The nanobody covered a mostly helical surface of a DUF721 domain-containing protein from Inhella. One side of the site was a helix ending in lysine and glycine and running into a loop; the other was a helix presenting phenylalanine, glutamine, leucines, alanines and an arginine. All structures and binding effects described here were computed, not observed.

Target: MSGPRYLHRPLRPTVPAAVPVSQALQAHAGLVHLTQMAQAAQARLTTVKKGLPVSMHGSLVAGAVDEEGWTLLVTSAAAAAKLRQFQPQLQALLQARFGPGLLRIKRTV

Starting nanobody: QVQLVESGGGLVQAGGSLRLSCAASGFTLPILFMYWYRQAPGKEREWVAAISLFQGDTEYADSVKGRFTISRDNAKNTVYLQMNSLKPEDTAVYYCYVYLSRKYWGQGTQVTVSA

The predicted pose of the binder on its target:
């Protein structure tokens, strides 16, 4: 007695994909993922601004969120120097709110 | 020397109020945030409240929202914790905390709330 064969793929335990700014694993989910990453980056920028004088806010640009953490982009050398003094305090704030991760401070050229 | 010094603890009946103070001195870098933590007997130290010192933004643990208020007096380099409607479960040692490049804790002030 024979019946149809069913091919099935065994499910493997999945590890969340590394997100090095790569496209989402599903083509139809790719736009949703990019939007979520942009929202995550903006949320971190908003949080950082809560600790800083308003005079510094205009020099700050949200950078990428990835496995290692988050990049804060800075448009002036003077702002970058001040932010490096604050980096440990800002990193601790971000970690308390968003979980483990490094705060990287980079100049935008 | 870098110091955080708490004061204002004591014994109070349930429903009462206390105001804690934390005076900060000896810090050579600007402090962006100051925190209150507490530790009840036999429990881990838990976060209570935070204030950002440039913007004045505040955050609170859910267990104290609406009852506790954190504030700052910039002229005195001091933060306060106004504690109202105190409950026996608020009984703890209360600590002032700052993180710069390492953790700085005050020595704590005892708050005891009797039923």
């Amino acid at each position: 007695m024979s019946g149809p064969r069913y091919l099935h793929r065994p499910l493997r335990p999945t590890v969340p994909a590394a997100v090095p700014v790569s496209q989402a694993l599903q083509a139809h989910a790719g736009l949703v993922h990019l939007t979520q990453m942009a929202q995550a980056a903006q949320a971190r920028l908003t949080t950082v601004k809560k600790g800083l004088p308003v005079s510094m806010h205009g020099s700050l640009v949200a950078g990428a969120v990835d496995e290692e953490g988050w990049t804060l982009l800075v448009t002036s050398a003077a702002a970058a120097a001040k932010l490096r003094q604050f980096q440990p305090q800002l990193q601790a704030l971000l970690q308390a709110r968003f979980g483990p991760g490094l705060l990287r401070i980079k100049r935008t050229v | 020397q870098v110091q955080l010094v708490e004061s204002g603890g004591g014994l109070v009946q349930a429903g009462g109020s206390l105001r804690l103070s934390c005076a900060a001195s000896g810090f050579t870098l600007p402090i962006l945030f100051m925190y209150w933590y507490r530790q009840a007997p036999g429990k881990e130290r838990e976060w209570v409240a935070a204030i950002s010192l440039f913007q004045g933004d505040t955050e609170y643990a859910d267990s104290v929202k609406g009852r506790f208020t954190i504030s700052r007096d910039n002229a005195k380099n001091t933060v306060y914790l106004q504690m109202n409607s105190l409950k026996p479960e608020d009984t703890a040692v209360y600590y002032c905390y700052v993180y710069l490049s390492r953790k700085y804790w005050g020595q704590g002030t005892q708050v005891t709330v009797s039923a």

Numbering is sequential along each chain, not by an antibody scheme. At the start, the binder's CDR1 residues P30, L32 and F33 together covered target G51, F86, Q89, L90 and L93. CDR2 lay along target K50 to P53 and reached R97, while CDR3 touched target P88, Q89 and A92.

## Mutant 1: CDR3 charges

With Y99→K and K103→E, the nanobody was predicted to bind far worse. Y99 had rested on target P88 and A92, while K103 had no lasting contact. The mutant could not be placed reliably, so neither substitution could be singled out.

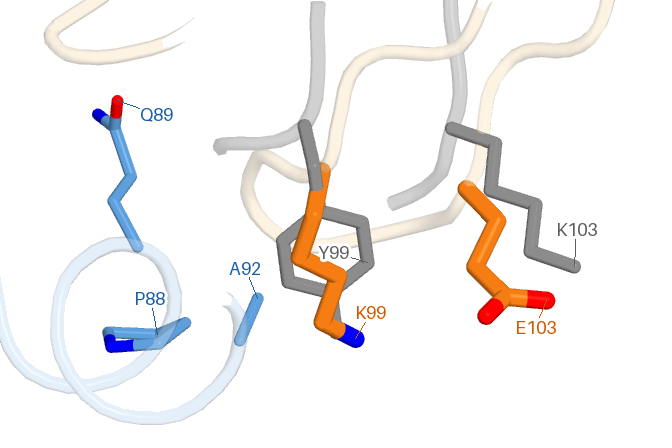
Y99→K and K103→E are shown by target P88, Q89 and A92, with old side chains gray, new ones orange and the target blue. These views use one predicted model apiece and draw its polar contacts as dashes; the discussion ignores those that don't recur across predictions.

## Mutant 2: CDR2 side chains

Q55→T and E59→V made the modelled interaction stronger, and this became the working design. Q55 had hydrogen-bonded to the target's L52 backbone; T55 bonded to the K50 backbone instead, as binder S52 had previously, and lay against G51 and L52. V59 gave up a salt bridge to target R97 for packing against K50 and R97, whose long carbon stems can suit a nonpolar neighbour. Binder Y35 also gained packing and a hydrogen bond at target L93, and F33 reached Q89. The credit belonged to the pair.

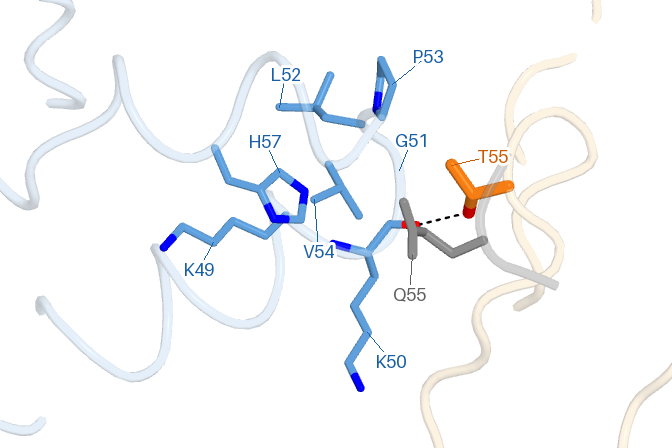
Q55→T is shown beside target K50, G51 and L52.

## Mutant 3: CDR1 and CDR2

The combination of I31→V, F54→L, D57→H and T58→D was expected to hurt. Positions 31 and 58 still only grazed the target, L54 gained contact with target P53, and H57 stayed against K50. Binder V59, however, lost K50. Removing an acid from beside that lysine may have contributed, though this was not isolated.

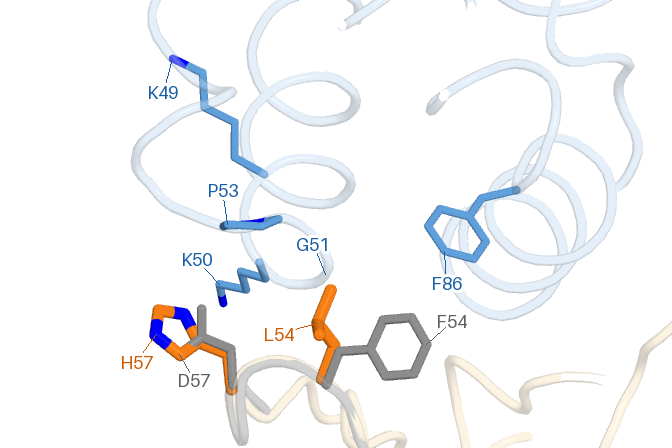
F54→L and D57→H are shown near target K50, G51 and P53.

## Mutant 4: position 35

Y35→I was expected to give a much weaker binder. Isoleucine kept the packing on target L93 and A96, and binder Y37 gained contact with A96, but the hydrogen bond to the L93 backbone vanished. Nonpolar contact apparently could not replace the tyrosine's reach and hydroxyl.

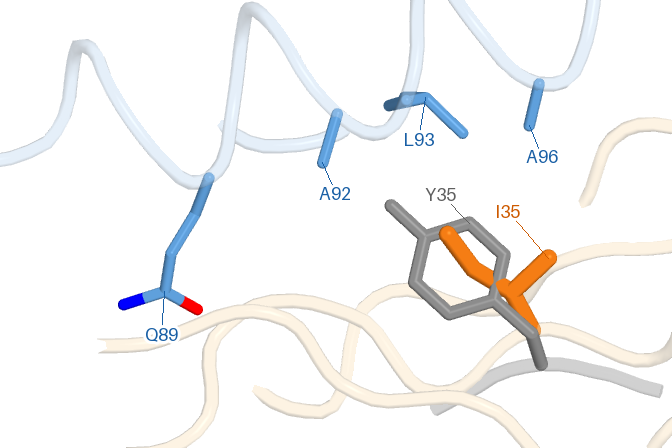
Y35→I is shown against target L93 and A96.

## Mutant 5: position 100

The nanobody was predicted to bind better with L100→G, which was carried forward. Leucine had leaned on target Q89, whereas glycine made no lasting contact. The contacts did not explain the gain; glycine may have relieved crowding or let CDR3 bend more easily.

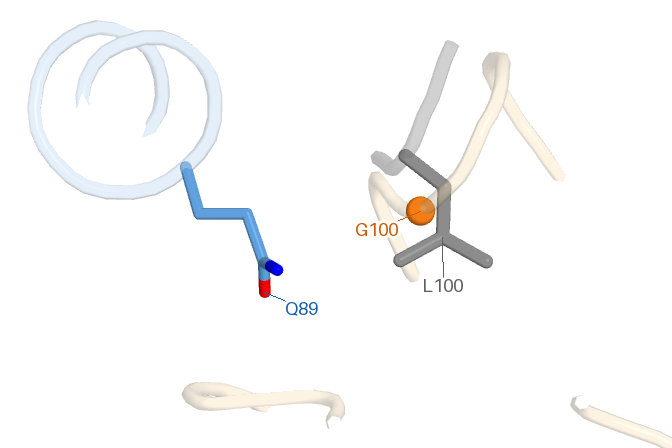
L100→G is shown next to target Q89.

## Mutant 6: position 99

Y99→K alone left the modelled interaction about the same and was not retained. Lysine lost the tyrosine's contact with target Q89 but kept P88 and A92, suggesting that its carbon chain could stand in for the ring.

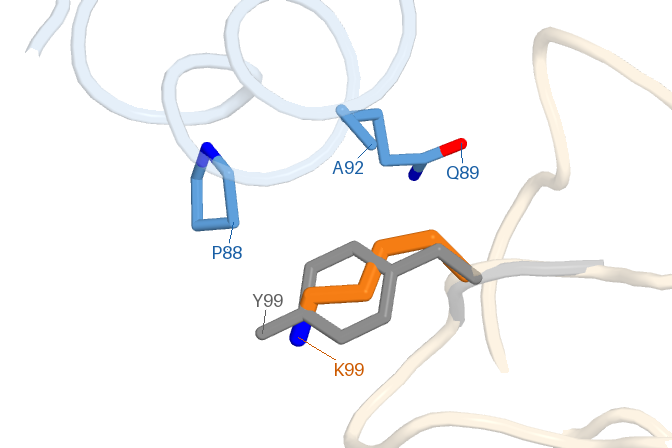
Y99→K is shown by target P88, Q89 and A92.

## Mutant 7: CDR1 and CDR2

P30→D, F33→L, T55→S and D57→E were together expected to hurt badly, and no dependable pose emerged. P30 had covered target F86 and bonded through its backbone to Q89, F33 had spanned G51, Q89, L90 and L93, and T55 and D57 had engaged K50. A charge beside F86 or a smaller residue at 33 could each have been costly.

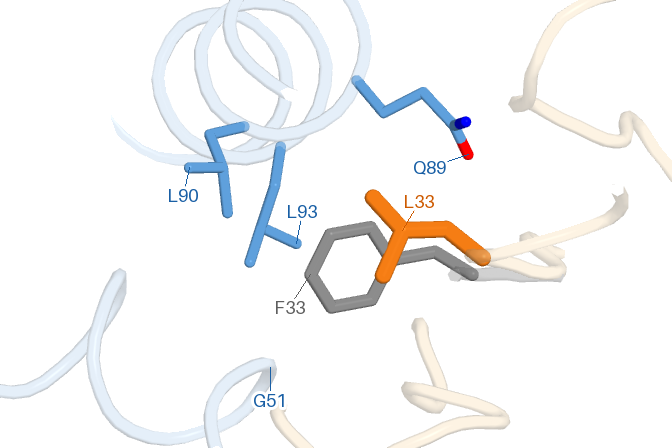
F33→L, laid onto the earlier pose, is shown with target G51, Q89, L90 and L93.

## Mutant 8: all three loops

The modelled interaction became much weaker with Y35→N, F54→K, T58→I and Y99→K. The short N35 barely reached target L93, losing the hydrogen bond and A96, and binder V59 lost K50. K54 kept target P53, I58 kept a backbone bond to K50, and K99 kept P88 and A92. Given mutant 4, losing Y35 was the likeliest cause.

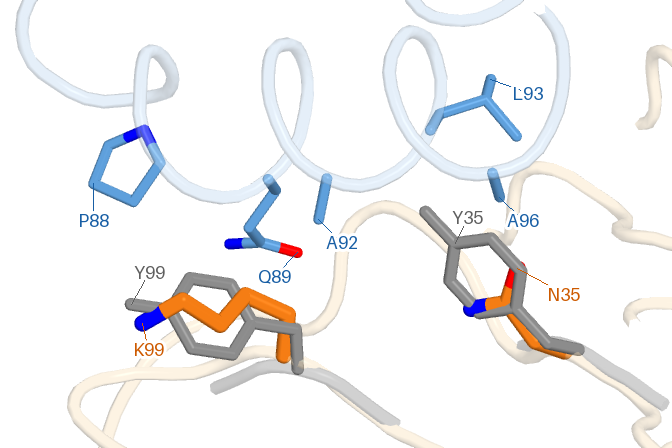
Y99→K and Y35→N are shown along target P88, Q89, A92, L93 and A96.

## Mutant 9: CDR2 and CDR3

A mutant carrying L53→F, T55→G, Y99→P and K103→P was predicted to bind far worse. Its placement was uncertain. Binder L53 and K103 had made no lasting contacts, but glycine removed the T55 hydroxyl by the target's K50 backbone, and two prolines may have distorted CDR3.

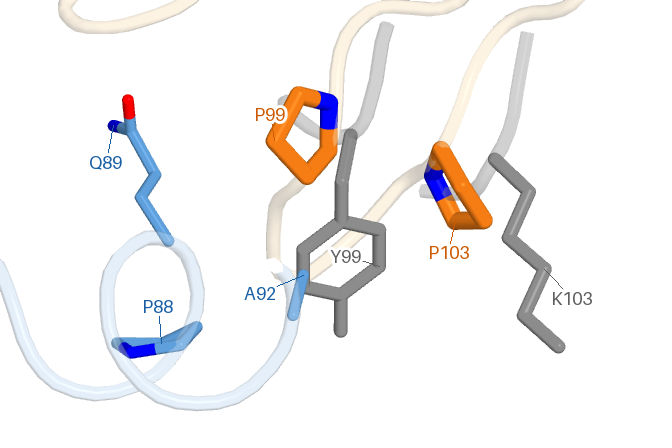
Y99→P and K103→P are shown with target P88, Q89 and A92.

## Mutant 10: position 99

On its own, Y99→P was expected to make a much weaker binder. Proline touched target Q89 and A92 but lost P88. CDR1 contacts shifted too: F33 and Y35 gained hydrogen bonds to Q89, and Y35 reached A92, but F33 lost packing on Q89 and L90, and Y35 on A96. Since lysine was tolerated, proline's short reach or rigid backbone was probably responsible.

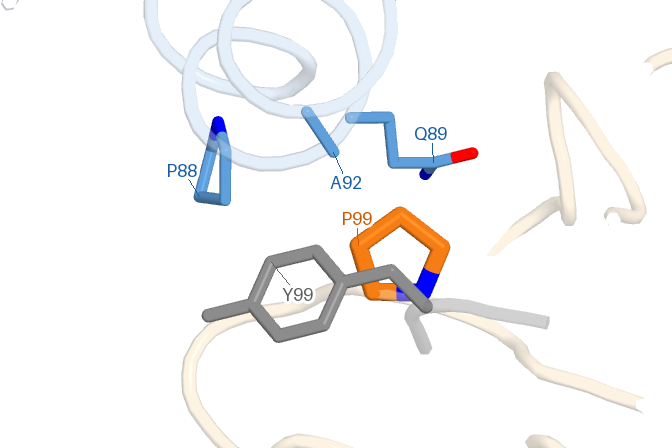
Y99→P is shown by target P88, Q89 and A92.

## Mutant 11: CDR1 and CDR2

L32→Y, A50→G, S52→A and F54→W greatly weakened the modelled interaction, leaving no trustworthy pose. L32 had fitted against target F86 and Q89, with a backbone bond to Q89, and F54 against P53; binder A50 and S52 had only brushed the target. Larger rings may not have fitted, but neither was tried alone.

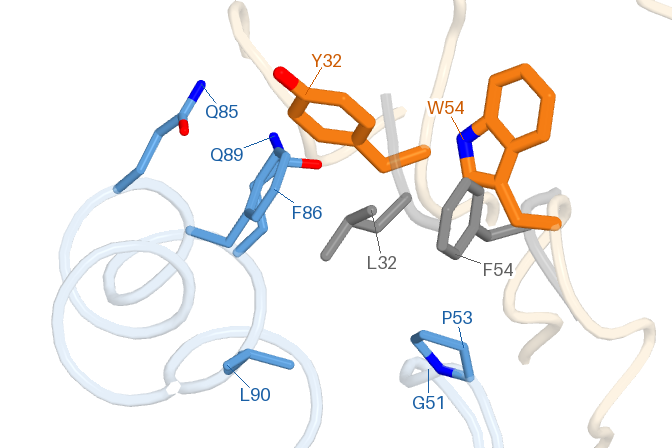
L32→Y and F54→W, laid onto the earlier pose, are shown near target P53, F86, Q89 and L90.

## Mutant 12: CDR1 and CDR2

Predicted binding was far worse after F33→S, Y35→F, T55→N and V59→D. Without a reliable pose, only the chemistry offered clues. Serine removed the ring covering target L90 and L93, phenylalanine lacked the hydroxyl for the L93 backbone, and both CDR2 residues packed around target K50 became more polar.

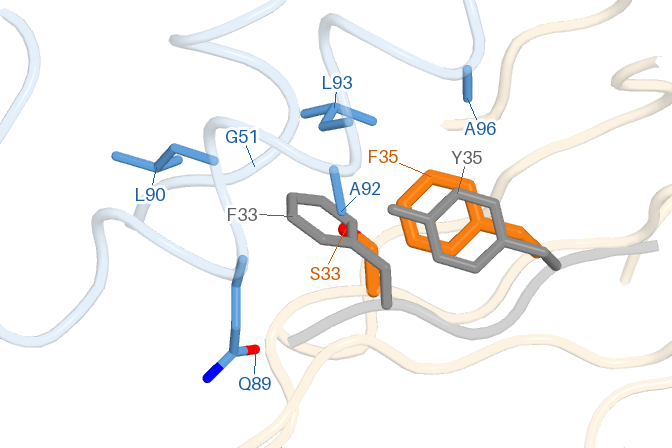
Y35→F and F33→S are shown with target G51, Q89, L90, L93 and A96.

## Mutant 13: CDR2 and CDR3

S52→G, T58→S, Y99→K and K103→E were expected to give a stronger binder, and this became the working design. G52 still only skimmed target K50 and G51, S58 kept the backbone bond to K50, K99 held P88 and A92 but not Q89, and E103 made no lasting contact. Binder F33 and T55 gained packing on K50, while Y35 lost A96, F54 lost P53 and T55 lost L52. Smaller CDR2 residues may have let the loop settle around K50. The same CDR3 pair had fared poorly in mutant 1, so its effect seemed to depend on the surrounding sequence.

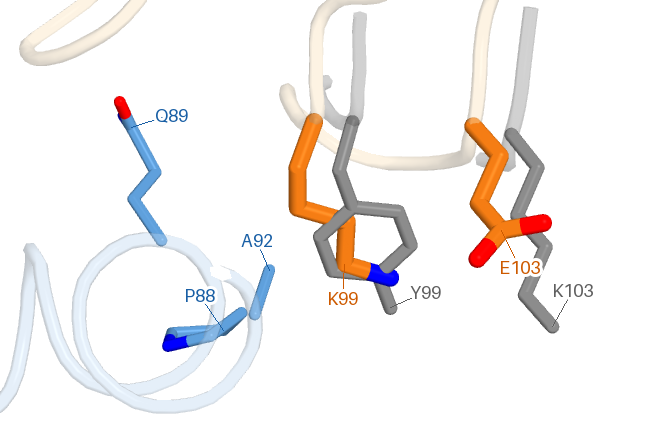
Y99→K and K103→E are shown by target P88, Q89 and A92.

## Mutant 14: all three loops

P30→G, G52→L, F54→K and K99→Y were expected to hurt severely, and the mutant could not be positioned with confidence. Tyrosine at 99 had been acceptable earlier, and F54 had hardly touched target G51. Losing the proline on target F86, or forcing leucine in beside K50 and G51, seemed more likely causes.

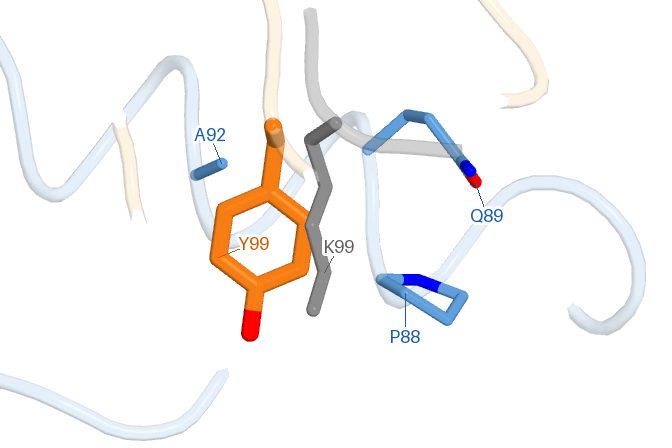
K99→Y is shown by target P88, Q89 and A92.

## Mutant 15: positions 30 and 58

With P30→L and S58→W, the modelled interaction was much weaker and the pose unresolved. Leucine lacked the rigidity that may have aligned the P30 backbone with target Q89, and tryptophan added bulk where S58 had bonded to K50. Either could have been responsible.

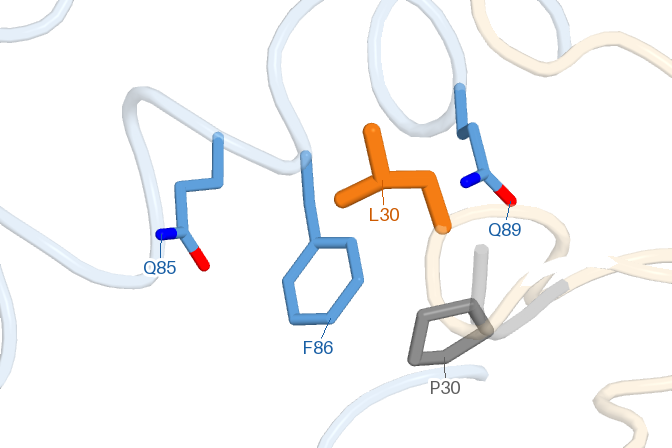
P30→L, laid onto the earlier pose, is shown near target Q85, F86 and Q89.

## Mutant 16: CDR1 and CDR2

F33→I, F54→V, T55→N and V59→I were predicted to make binding far worse, again without a dependable pose. F33 had bridged both helices, T55 had bonded to target K50, and V59 had fitted against K50, L93 and R97; F54 had been marginal. Isoleucine perhaps could not match the breadth of F33, though the other changes clouded this.

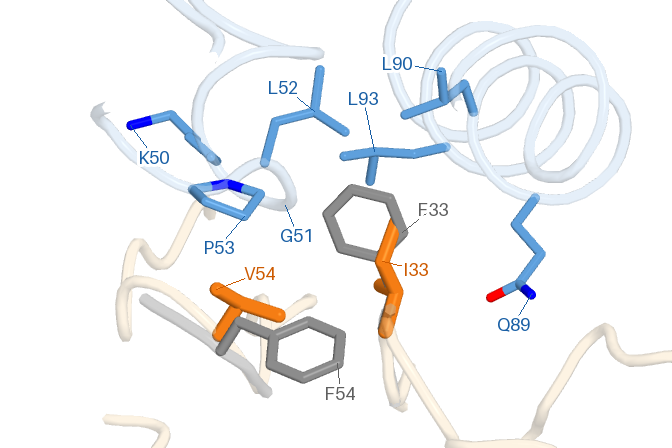
F33→I and F54→V, laid onto the earlier pose, are shown with target K50, G51, P53, L90 and L93.

## The resulting design

Mutant 13 was the best overall, with a confidently modelled interface, and was predicted to bind far better than the start. It carried S52→G, Q55→T, T58→S, E59→V, Y99→K, L100→G and K103→E.

Final nanobody: QVQLVESGGGLVQAGGSLRLSCAASGFTLPILFMYWYRQAPGKEREWVAAIGLFTGDSVYADSVKGRFTISRDNAKNTVYLQMNSLKPEDTAVYYCYVKGSREYWGQGTQVTVSA

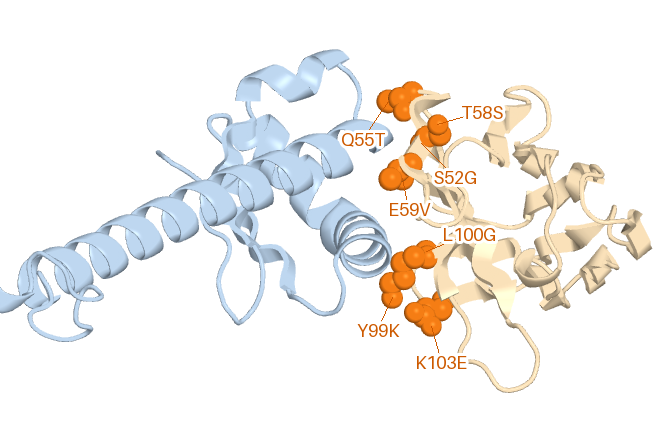
The final complex is shown with the target pale blue, the binder pale orange and side chains differing from the start as orange spheres.

The predictions favored a nonpolar CDR1 core: P30 and L32 on target F86 with backbone bonds to Q89, F33 spanning both helices, and Y35 bonding to the L93 backbone. Around target K50 they favored compact residues, with T55 and S58 hydrogen-bonding, D57 alongside and V59 reaching L93 and R97. Framework W47 covered target A96 and R97, while binder K65 near R97 remained a possible repulsion. In CDR3, tyrosine or lysine at 99 suited target P88 and A92, and glycine was preferred to leucine at 100.

The clearest substitutions to avoid were isoleucine at 35 and proline at 99. Replacing P30, L32 or F33, or adding bulk at 52 or 58, was also disfavored, but only ever in combination with other changes.